Side-chain substitutions in a minibinder against a PadR-family regulator

This site asks a binder to cover exposed nonpolar side chains while also accommodating the charged groups around them. Proline, tyrosine and leucine lie close to aspartate, arginine and lysine, so the benefit of burying any surface has to be weighed against the cost of taking water away from its neighbours. The target is a transcription regulator PadR N-terminal domain-containing protein from Bacillota.

Target sequence: MARAKFQTLTEQMFYILLCLRTECCGTDVMEQVRQLTRDRVTVGPGTLYSLLDSFLQAGMIRETRVEGRKRSYLITEAGQKALEEEYRRLQILTADYEACTGERRRLE

The binder is an 87-residue minibinder with two helices.

Starting sequence: SKKFKLKSLEQVERLIRRARREYEEQQEKFREMRRASREEAERDGLSPEEKRERQKYIDERQQRYEDEYEAYMDKLEEQERQLQQQQ

A model of the two together, with the target as the first chain:
């Protein structure tokens, strides 16, 4: 069966991949996404499983360790590329918005 | 002075109940996935080996889900125990 391809990333997908730039287990990813976004984005265990499973099948992350029930993951080159492509897409979107509205991007 | 927010015992217990409910829902999804896989395999005339490999793949995905669920529940139960000890 062919691996799934992602055209764009949801916020949950984006932040999970961003956190997995360092080796991390599933429960730590959930906590890091919550902290990084100040609770704006949360990931429950069911959603976490579904997205991790999708990323594994697409080759965007790999499982690095299994210690009992604790599973750890790390982003692959393909996952990093997808993350960078989404970042560029978002930069274009925000630039277009600014051009149309006169809004200036905050530097902080 | 400003302090970070801590979960209450009530909040942790709500998360535990929600997680158990979601577990049952996910197990039903795996049962549906297995049934759909068997129906597709029959329709497509797959060999016995191909059928076994598809079921094994579902087994592996289910095991990963169960591992993630148990790790999450272990974390919540630890938080529950700590909060109970503060009473």
């Amino acid at each position: 069966m062919a691996r799934a391809k992602f055209q764009t990333l949801t916020e949950q997908m984006f932040y999970i991949l961003l956190c997995l730039r360092t080796e991390c287990c599933g429960t730590d990813v959930m906590e890091q996404v919550r902290q990084l976004t100040r609770d704006r984005v949360t990931v429950g265990p069911g959603t976490l499983y579904s997205l991790l499973d999708s990323f594994l099948q697409a080759g965007m992350i790999r499982e690095t360790r299994v210690e009992g029930r604790k599973r750890s993951y790390l982003i692959t080159e393909a996952g990093q590329k997808a993350l960078e492509e989404e970042y560029r897409r978002l930069q274009i979107l925000t630039a277009d918005y600014e051009a149309c509205t006169g809004e200036r991007r905050r530097l902080e | 002075s400003k302090k970070f927010k801590l979960k209450s015992l009530e909040q942790v217990e709500r998360l535990i109940r929600r997680a158990r409910r979601e577990y049952e829902e996910q197990q039903e999804k795996f049962r549906e996935m297995r049934r759909a896989s068997r129906e597709e395999a029959e329709r497509d005339g797959l060999s016995p080996e191909e059928k076994r490999e598809r079921q094994k793949y579902i087994d592996e995905r289910q095991q990963r889900y169960e591992d993630e669920y148990e790790a999450y529940m272990d974390k919540l139960e630890e938080q529950e125990r700590q909060l109970q000890q503060q009473q």

All structures and binding effects here are computed, with a model predicting and rating each interface, and none is measured. Each variant is compared with the parent sequence, meaning the best design up to that point. Target residues are marked as such, and all other residues belong to the binder.

The first variant is Y72I, in helix 2, where the tyrosine rests against target M30 and P45. Predicted affinity falls. Isoleucine keeps both contacts and adds target T27, while A19 and E22 gain contacts with target P45 and G46. The contacts do not explain the loss, though the broad ring may cover this patch better. Y72 stays.

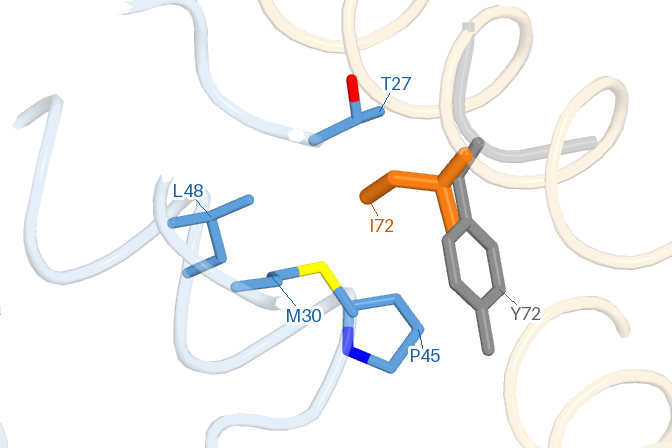
Y72I beside target T27, M30, P45 and L48, with the old side chain gray, the new one orange and target residues blue. Throughout, dashed lines are the polar contacts of just the one model drawn; some don't hold up in repeat predictions, and the text doesn't count them.

R61I and D67S change two charged residues of helix 2. R61 forms a salt bridge with target D53 and a backbone hydrogen bond with target Y49, while D67 lies against target R69 and pairs with target R71. The variant scores far below the parent sequence. The model cannot place it reliably, plausibly because both salt bridges are removed, although their shares cannot be separated.

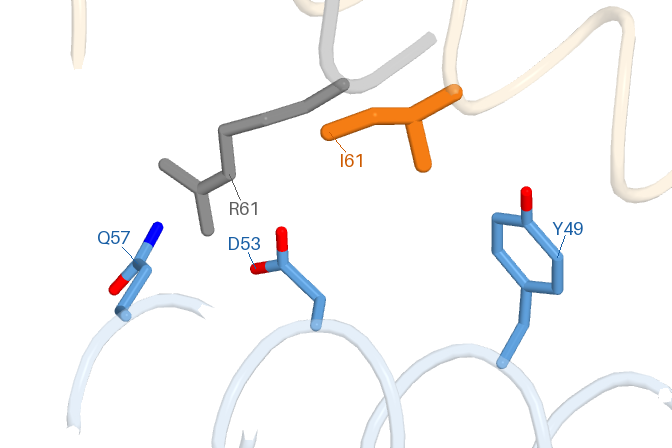
R61I near target Y49, D53 and Q57.

Q26Y replaces a helix 1 glutamine that grazes target Y49. It comes with R64E, at a helix 2 arginine that pairs with target D53 and touches target L56 and the like-charged target R71. The predicted effect is strongly negative, and no dependable binding arrangement emerges. Glutamate may repel target D53, or the added ring may crowd target Y49.

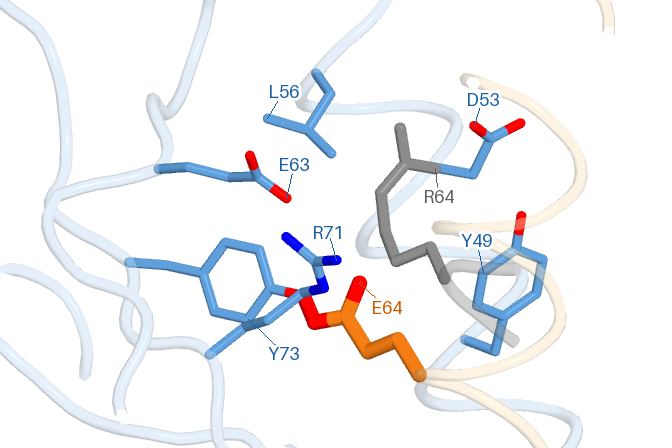
R64E among target Y49, D53, L56, R71 and Y73.

The next variant combines K7R, Y65F and A71E. Loop residue K7 sits near the positive target R34, and in helix 2, Y65 lies on target Y49 while A71 only brushes target T27 and R69. Predicted affinity rises, and all three substitutions enter the parent sequence. R7 and F65 keep their predecessors' neighbours, whereas E71 reaches target K70 and forms a salt bridge with target R69. Elsewhere, E22 gains a hydrogen bond to the backbone of target G46, and R64 meets target Y73. An acid facing a basic loop is a plausible source of the gain, but it is not tested alone.

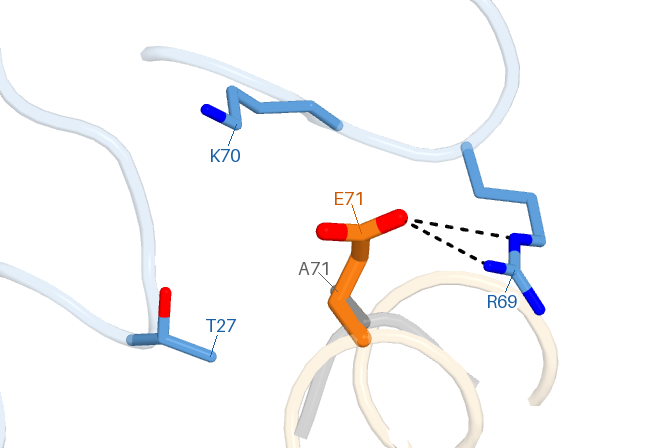
A71E beside target T27, R69 and K70.

F30R, Y57F and D67N span both helices. F30 contacts target Y49, Y57 hydrogen-bonds to target Q57, and D67 pairs with target R71. Predicted affinity falls steeply. With no trustworthy complex to inspect, the cause is uncertain: a charge replaces an aromatic ring, a hydroxyl disappears and an acid is neutralised, all at once.

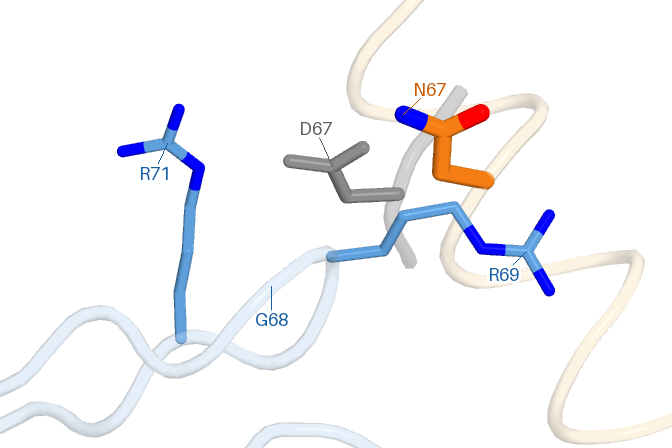
D67N next to target G68, R69 and R71.

E22R and E40V both lie in helix 1. E22 touches target P45 and hydrogen-bonds to the backbone of target G46, while E40 has no consistent partner. This variant scores well below the parent sequence. Neither new residue holds on to the target, and K75 loses a hydrogen bond to target T27. Arginine cannot accept a hydrogen bond from a backbone NH as glutamate can, which makes position 22 the likelier cause, although valine could also weaken the helix.

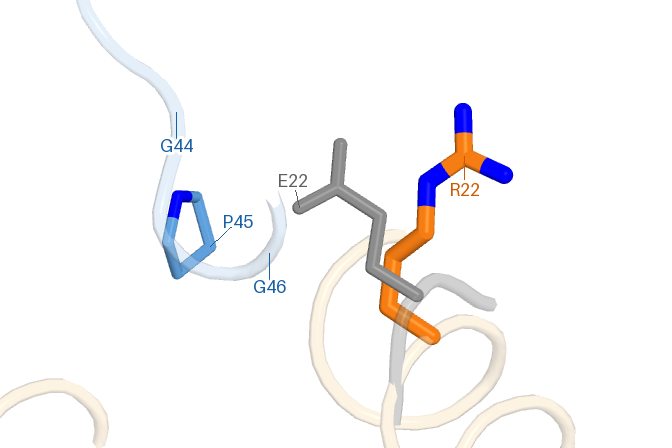
E22R at target G44, P45 and G46.

E22Q, E71N and K75A remove three charges. E22 binds the backbone of target G46, E71 pairs with target R69, and K75, in helix 2, hydrogen-bonds to target T27 and pairs with target D28. Predicted affinity is essentially unchanged, and the parent sequence is retained. Q22 preserves the backbone bond and N71 hydrogen-bonds to target R69, while A75 loses contact and R61 gives up its bond to target Y49. Neutral amides seem able to stand in for these two acids, unless gains and losses are cancelling.

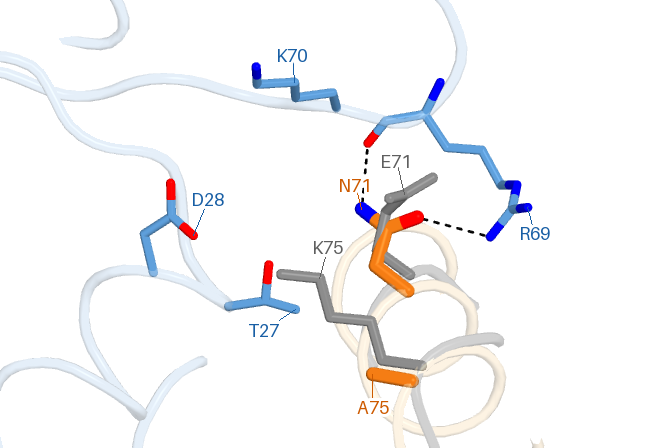
E71N and K75A with target T27, D28, R69 and K70.

E68I changes a single helix 2 residue, a glutamate that hydrogen-bonds to target Y73. The predicted effect is positive, and I68 is carried forward. Isoleucine settles against target P45 and Y49, and E71 shifts from target R69 to target T27. The likely reason is that a hydrocarbon side chain suits these two rings better than a carboxylate, whose hydrogen bond may not repay the cost of shedding water.

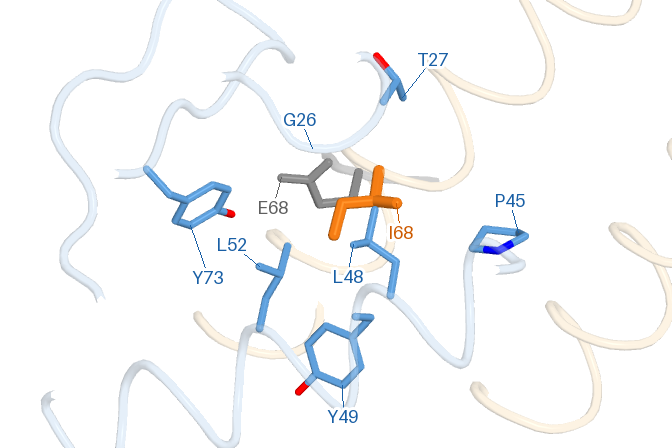
E68I among target P45, L48, Y49, L52 and Y73.

K3G, F30V and E71R are made together. K3 is a loop residue with no lasting target contact, F30 leans on target Y49, and E71 now hydrogen-bonds to target T27. The variant scores below the parent sequence. R71 keeps that hydrogen bond and touches target R69 and K70, but V30 no longer reaches the target. Lost aromatic packing may be responsible, as may a positive charge beside the basic loop.

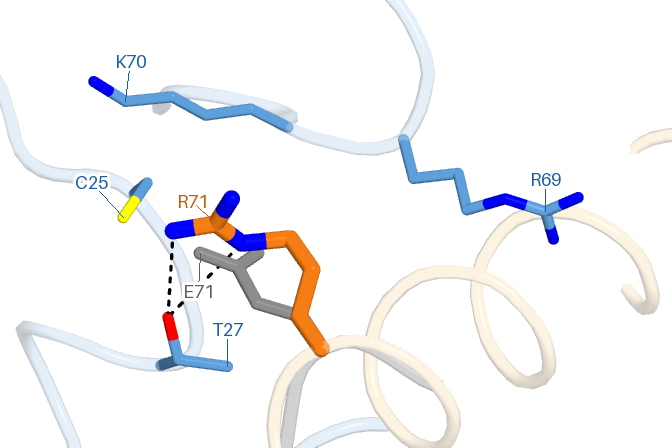
E71R near target C25, T27, R69 and K70.

R64Y and F65H alter adjacent residues, the arginine paired with target D53 and the phenylalanine lying on target Y49. Predicted affinity falls sharply. Both new rings touch target Y49, and Y64 hydrogen-bonds to target Y73, but the binder shifts: E22, D67 and I68 lose their respective interactions with target G46, R71 and Y49. A rigid ring at 64 or a more polar one at 65 may fit only at the expense of the surrounding interface.

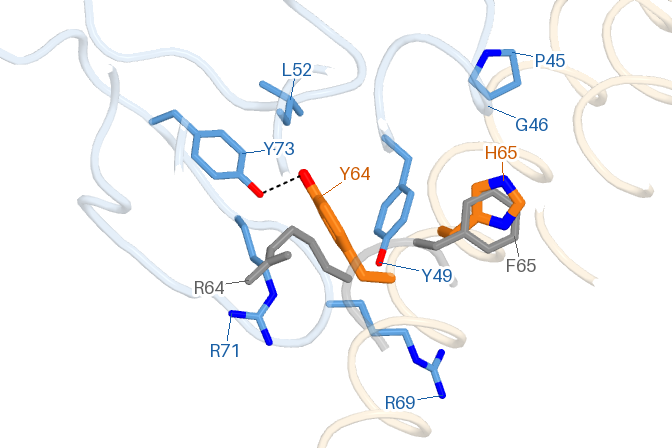
R64Y and F65H with target Y49, L52, R71 and Y73.

Q63N shortens a helix 2 side chain that skims target R71, and I68N replaces the isoleucine on target P45 and Y49. The predicted effect is large and negative. N63 has no regular partner, and N68 makes only glancing contact with target R71 and Y73. Together with E68I, this suggests that position 68 needs nonpolar bulk, though Q63N may contribute.

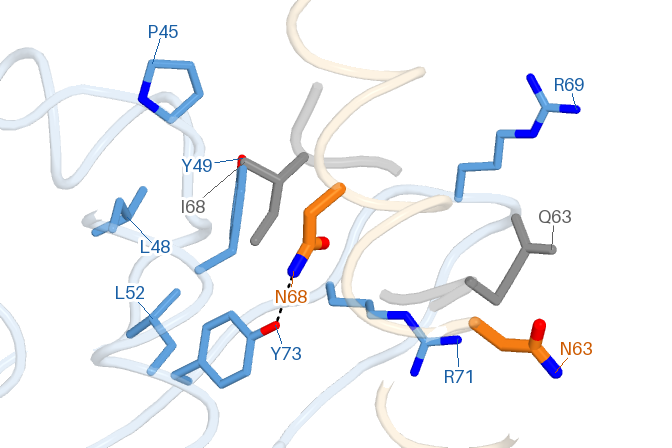
I68N and Q63N near target P45, Y49, R71 and Y73.

In R61Y with F65L, the residues replaced are a salt-bridge partner of target D53 and a ring on target Y49. The pair scores far below the parent sequence. Y61 touches target Y49 and D53 but cannot form an ion pair. L65 still meets target Y49, yet Q26 and F30 lose it, and E22 loses its backbone bond. The missing charge, or altered shapes that hold helix 1 away, could account for the drop.

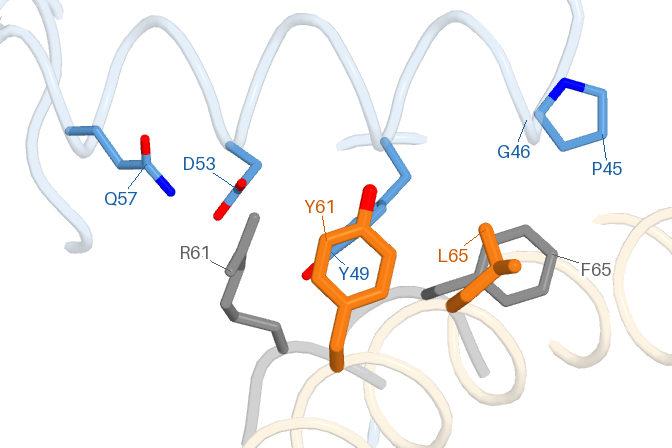
R61Y and F65L beside target G46, Y49, D53 and Q57.

F30M, on its own, exchanges the helix 1 ring that contacts target Y49 for a flexible nonpolar chain. Predicted affinity falls a long way. Methionine makes no persistent contact, and a new salt bridge from K5 to target D39 does not compensate. Since valine also loses the contact, phenylalanine's flat shape probably matters beyond its hydrophobicity.

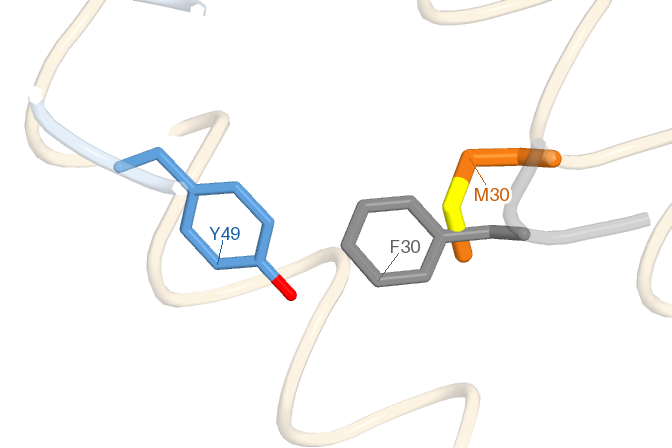
F30M next to target Y49.

One helical turn away, Q26M replaces a glutamine that also rests on target Y49. The variant scores level with the parent sequence and is not adopted. Methionine keeps this contact and adds target G46, suggesting that either unbranched side chain can fill the space.

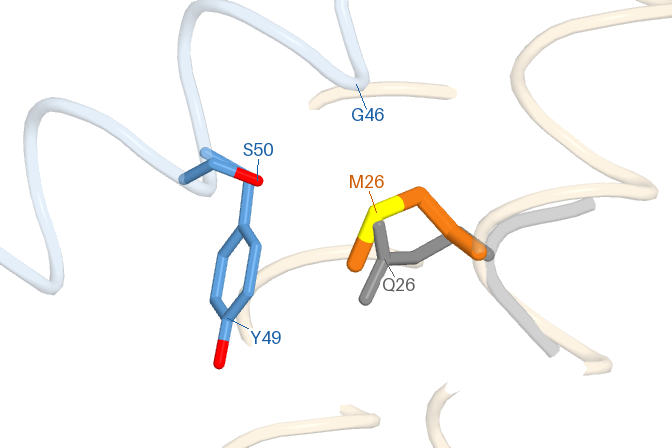
Q26M with target G46, Y49 and S50.

R64M and K75F replace two basic residues. R64 pairs with target D53 and touches target L56, but lies close to the positive target R71. K75 bonds to target T27 and D28. Predicted affinity rises greatly, and both substitutions join the parent sequence. M64 nestles among target Y49, L52, L56, R71 and Y73, F75 lies on target T27 and E31, and loop residue F4 now meets target D28, E31 and Q32. Methionine probably adapts to a largely nonpolar pocket while relieving charge repulsion, and the two phenylalanines may form a second packed patch. Neither substitution can be credited separately.

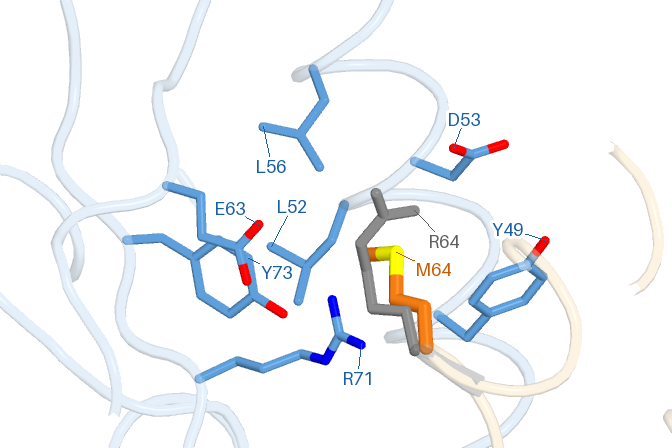
R64M among target Y49, L52, D53, L56, R71 and Y73.

R18Q changes a helix 1 arginine hydrogen-bonded to target T42, and E70D shortens a helix 2 acid paired with target R69. The predicted effect is neutral, so the parent sequence stands. Q18 loses contact and D70 scarcely reaches target R69. These polar interactions may be worth little because water competes for them.

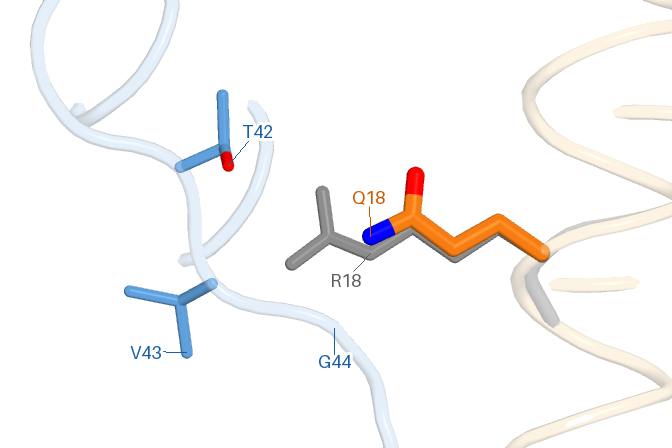
R18Q near target T42, V43 and G44.

Q26M returns alongside E70D and E71D. In the parent sequence, Q26 touches target Y49, E70 pairs with target R69, and E71 lies against target C25 and K70. Predicted affinity hardly moves, and none is kept. M26 again adds target G46, D70 retains the salt bridge this time, and D71 bonds to target T27 and K70. This region apparently offers enough polar partners to accommodate shorter acids.

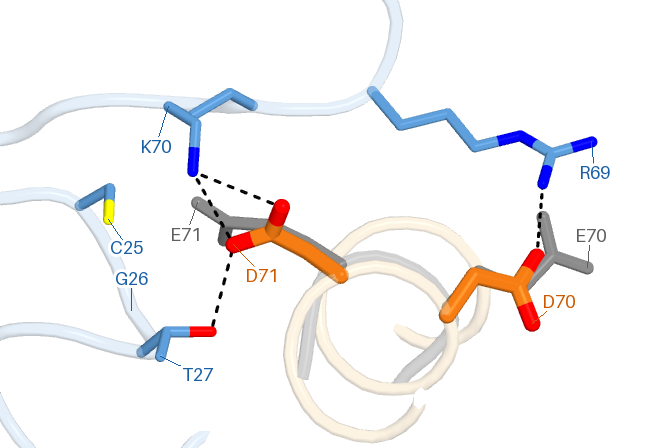
E71D and E70D beside target C25, T27, R69 and K70.

D74Y places a ring at a helix 2 position where aspartate has no stable target contact. The variant scores about the same as the parent sequence, which is retained. Tyrosine finds no partner either, probably because the position lies outside the interface. The salt bridge from R7 to target D39 disappears without evident cost.

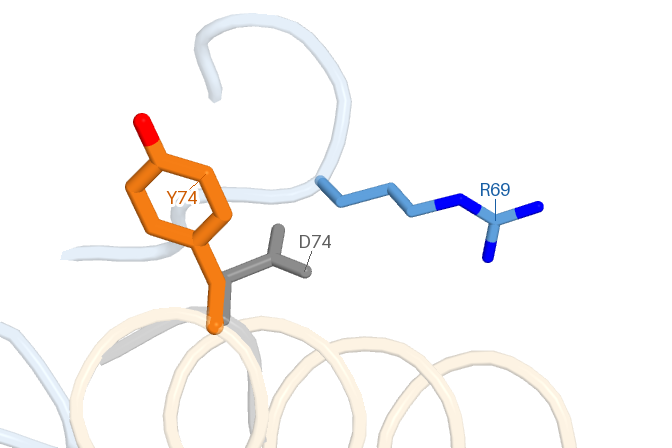
D74Y with target R69.

R18T, M64S and Y69I each shrink a side chain. R18 hydrogen-bonds to target T42, M64 occupies the pocket by target L52 and L56, and Y69, in helix 2, touches target P45. Predicted affinity falls. T18 loses contact, and S64 only grazes target Y49, R71 and Y73. I69 stays on target P45, but A19 and I68 leave it. The emptied pocket is a likely cause, with looser packing around the proline another.

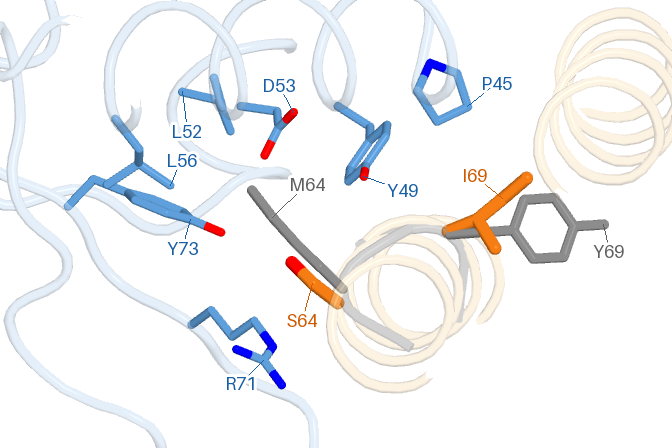
M64S and Y69I among target P45, Y49, L52, L56 and Y73.

The best design overall is the variant that introduces R64M and K75F, which also carries K7R, Y65F, E68I and A71E. Its predicted affinity is far above that of the starting sequence, and its interface is modelled with confidence.

Final sequence: SKKFKLRSLEQVERLIRRARREYEEQQEKFREMRRASREEAERDGLSPEEKRERQKYIDERQQMFEDIYEEYMDFLEEQERQLQQQQ

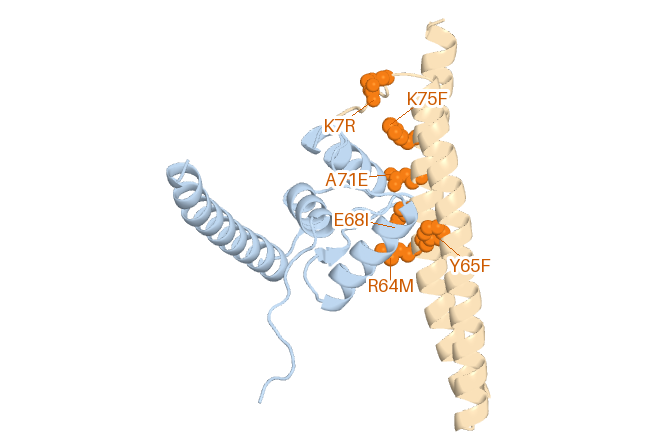
The whole final complex, with the target pale blue, the binder pale orange and side chains that differ from the start as orange spheres.

The predictions favor a binder that covers target P45, Y49, L52 and L56 with well-fitting nonpolar side chains. Single substitutions give the clearest support to isoleucine at 68, phenylalanine at 30 and tyrosine at 72. Combined substitutions support flexible methionine at 64 and phenylalanine at 65 and 75. Around this core, the predictions favor keeping arginine at 61 for target D53, aspartate at 67 for target R71, and a hydrogen-bond acceptor at 22 for the backbone of target G46, though these too are inferred from combined changes. Positions 18, 70 and 74 appear tolerant, 26 accepts glutamine or methionine, and 71 accepts either acid or asparagine.

The changes to avoid, on the same predicted evidence, are removing the rings at 30 and 72, placing small polar residues at 64 or 68, reversing the charge at 22, and giving up the salt bridges at 61 and 67. Variants with glutamate or tyrosine at 64, or histidine or leucine at 65, also score poorly, so shape appears to matter here as well as hydrophobicity.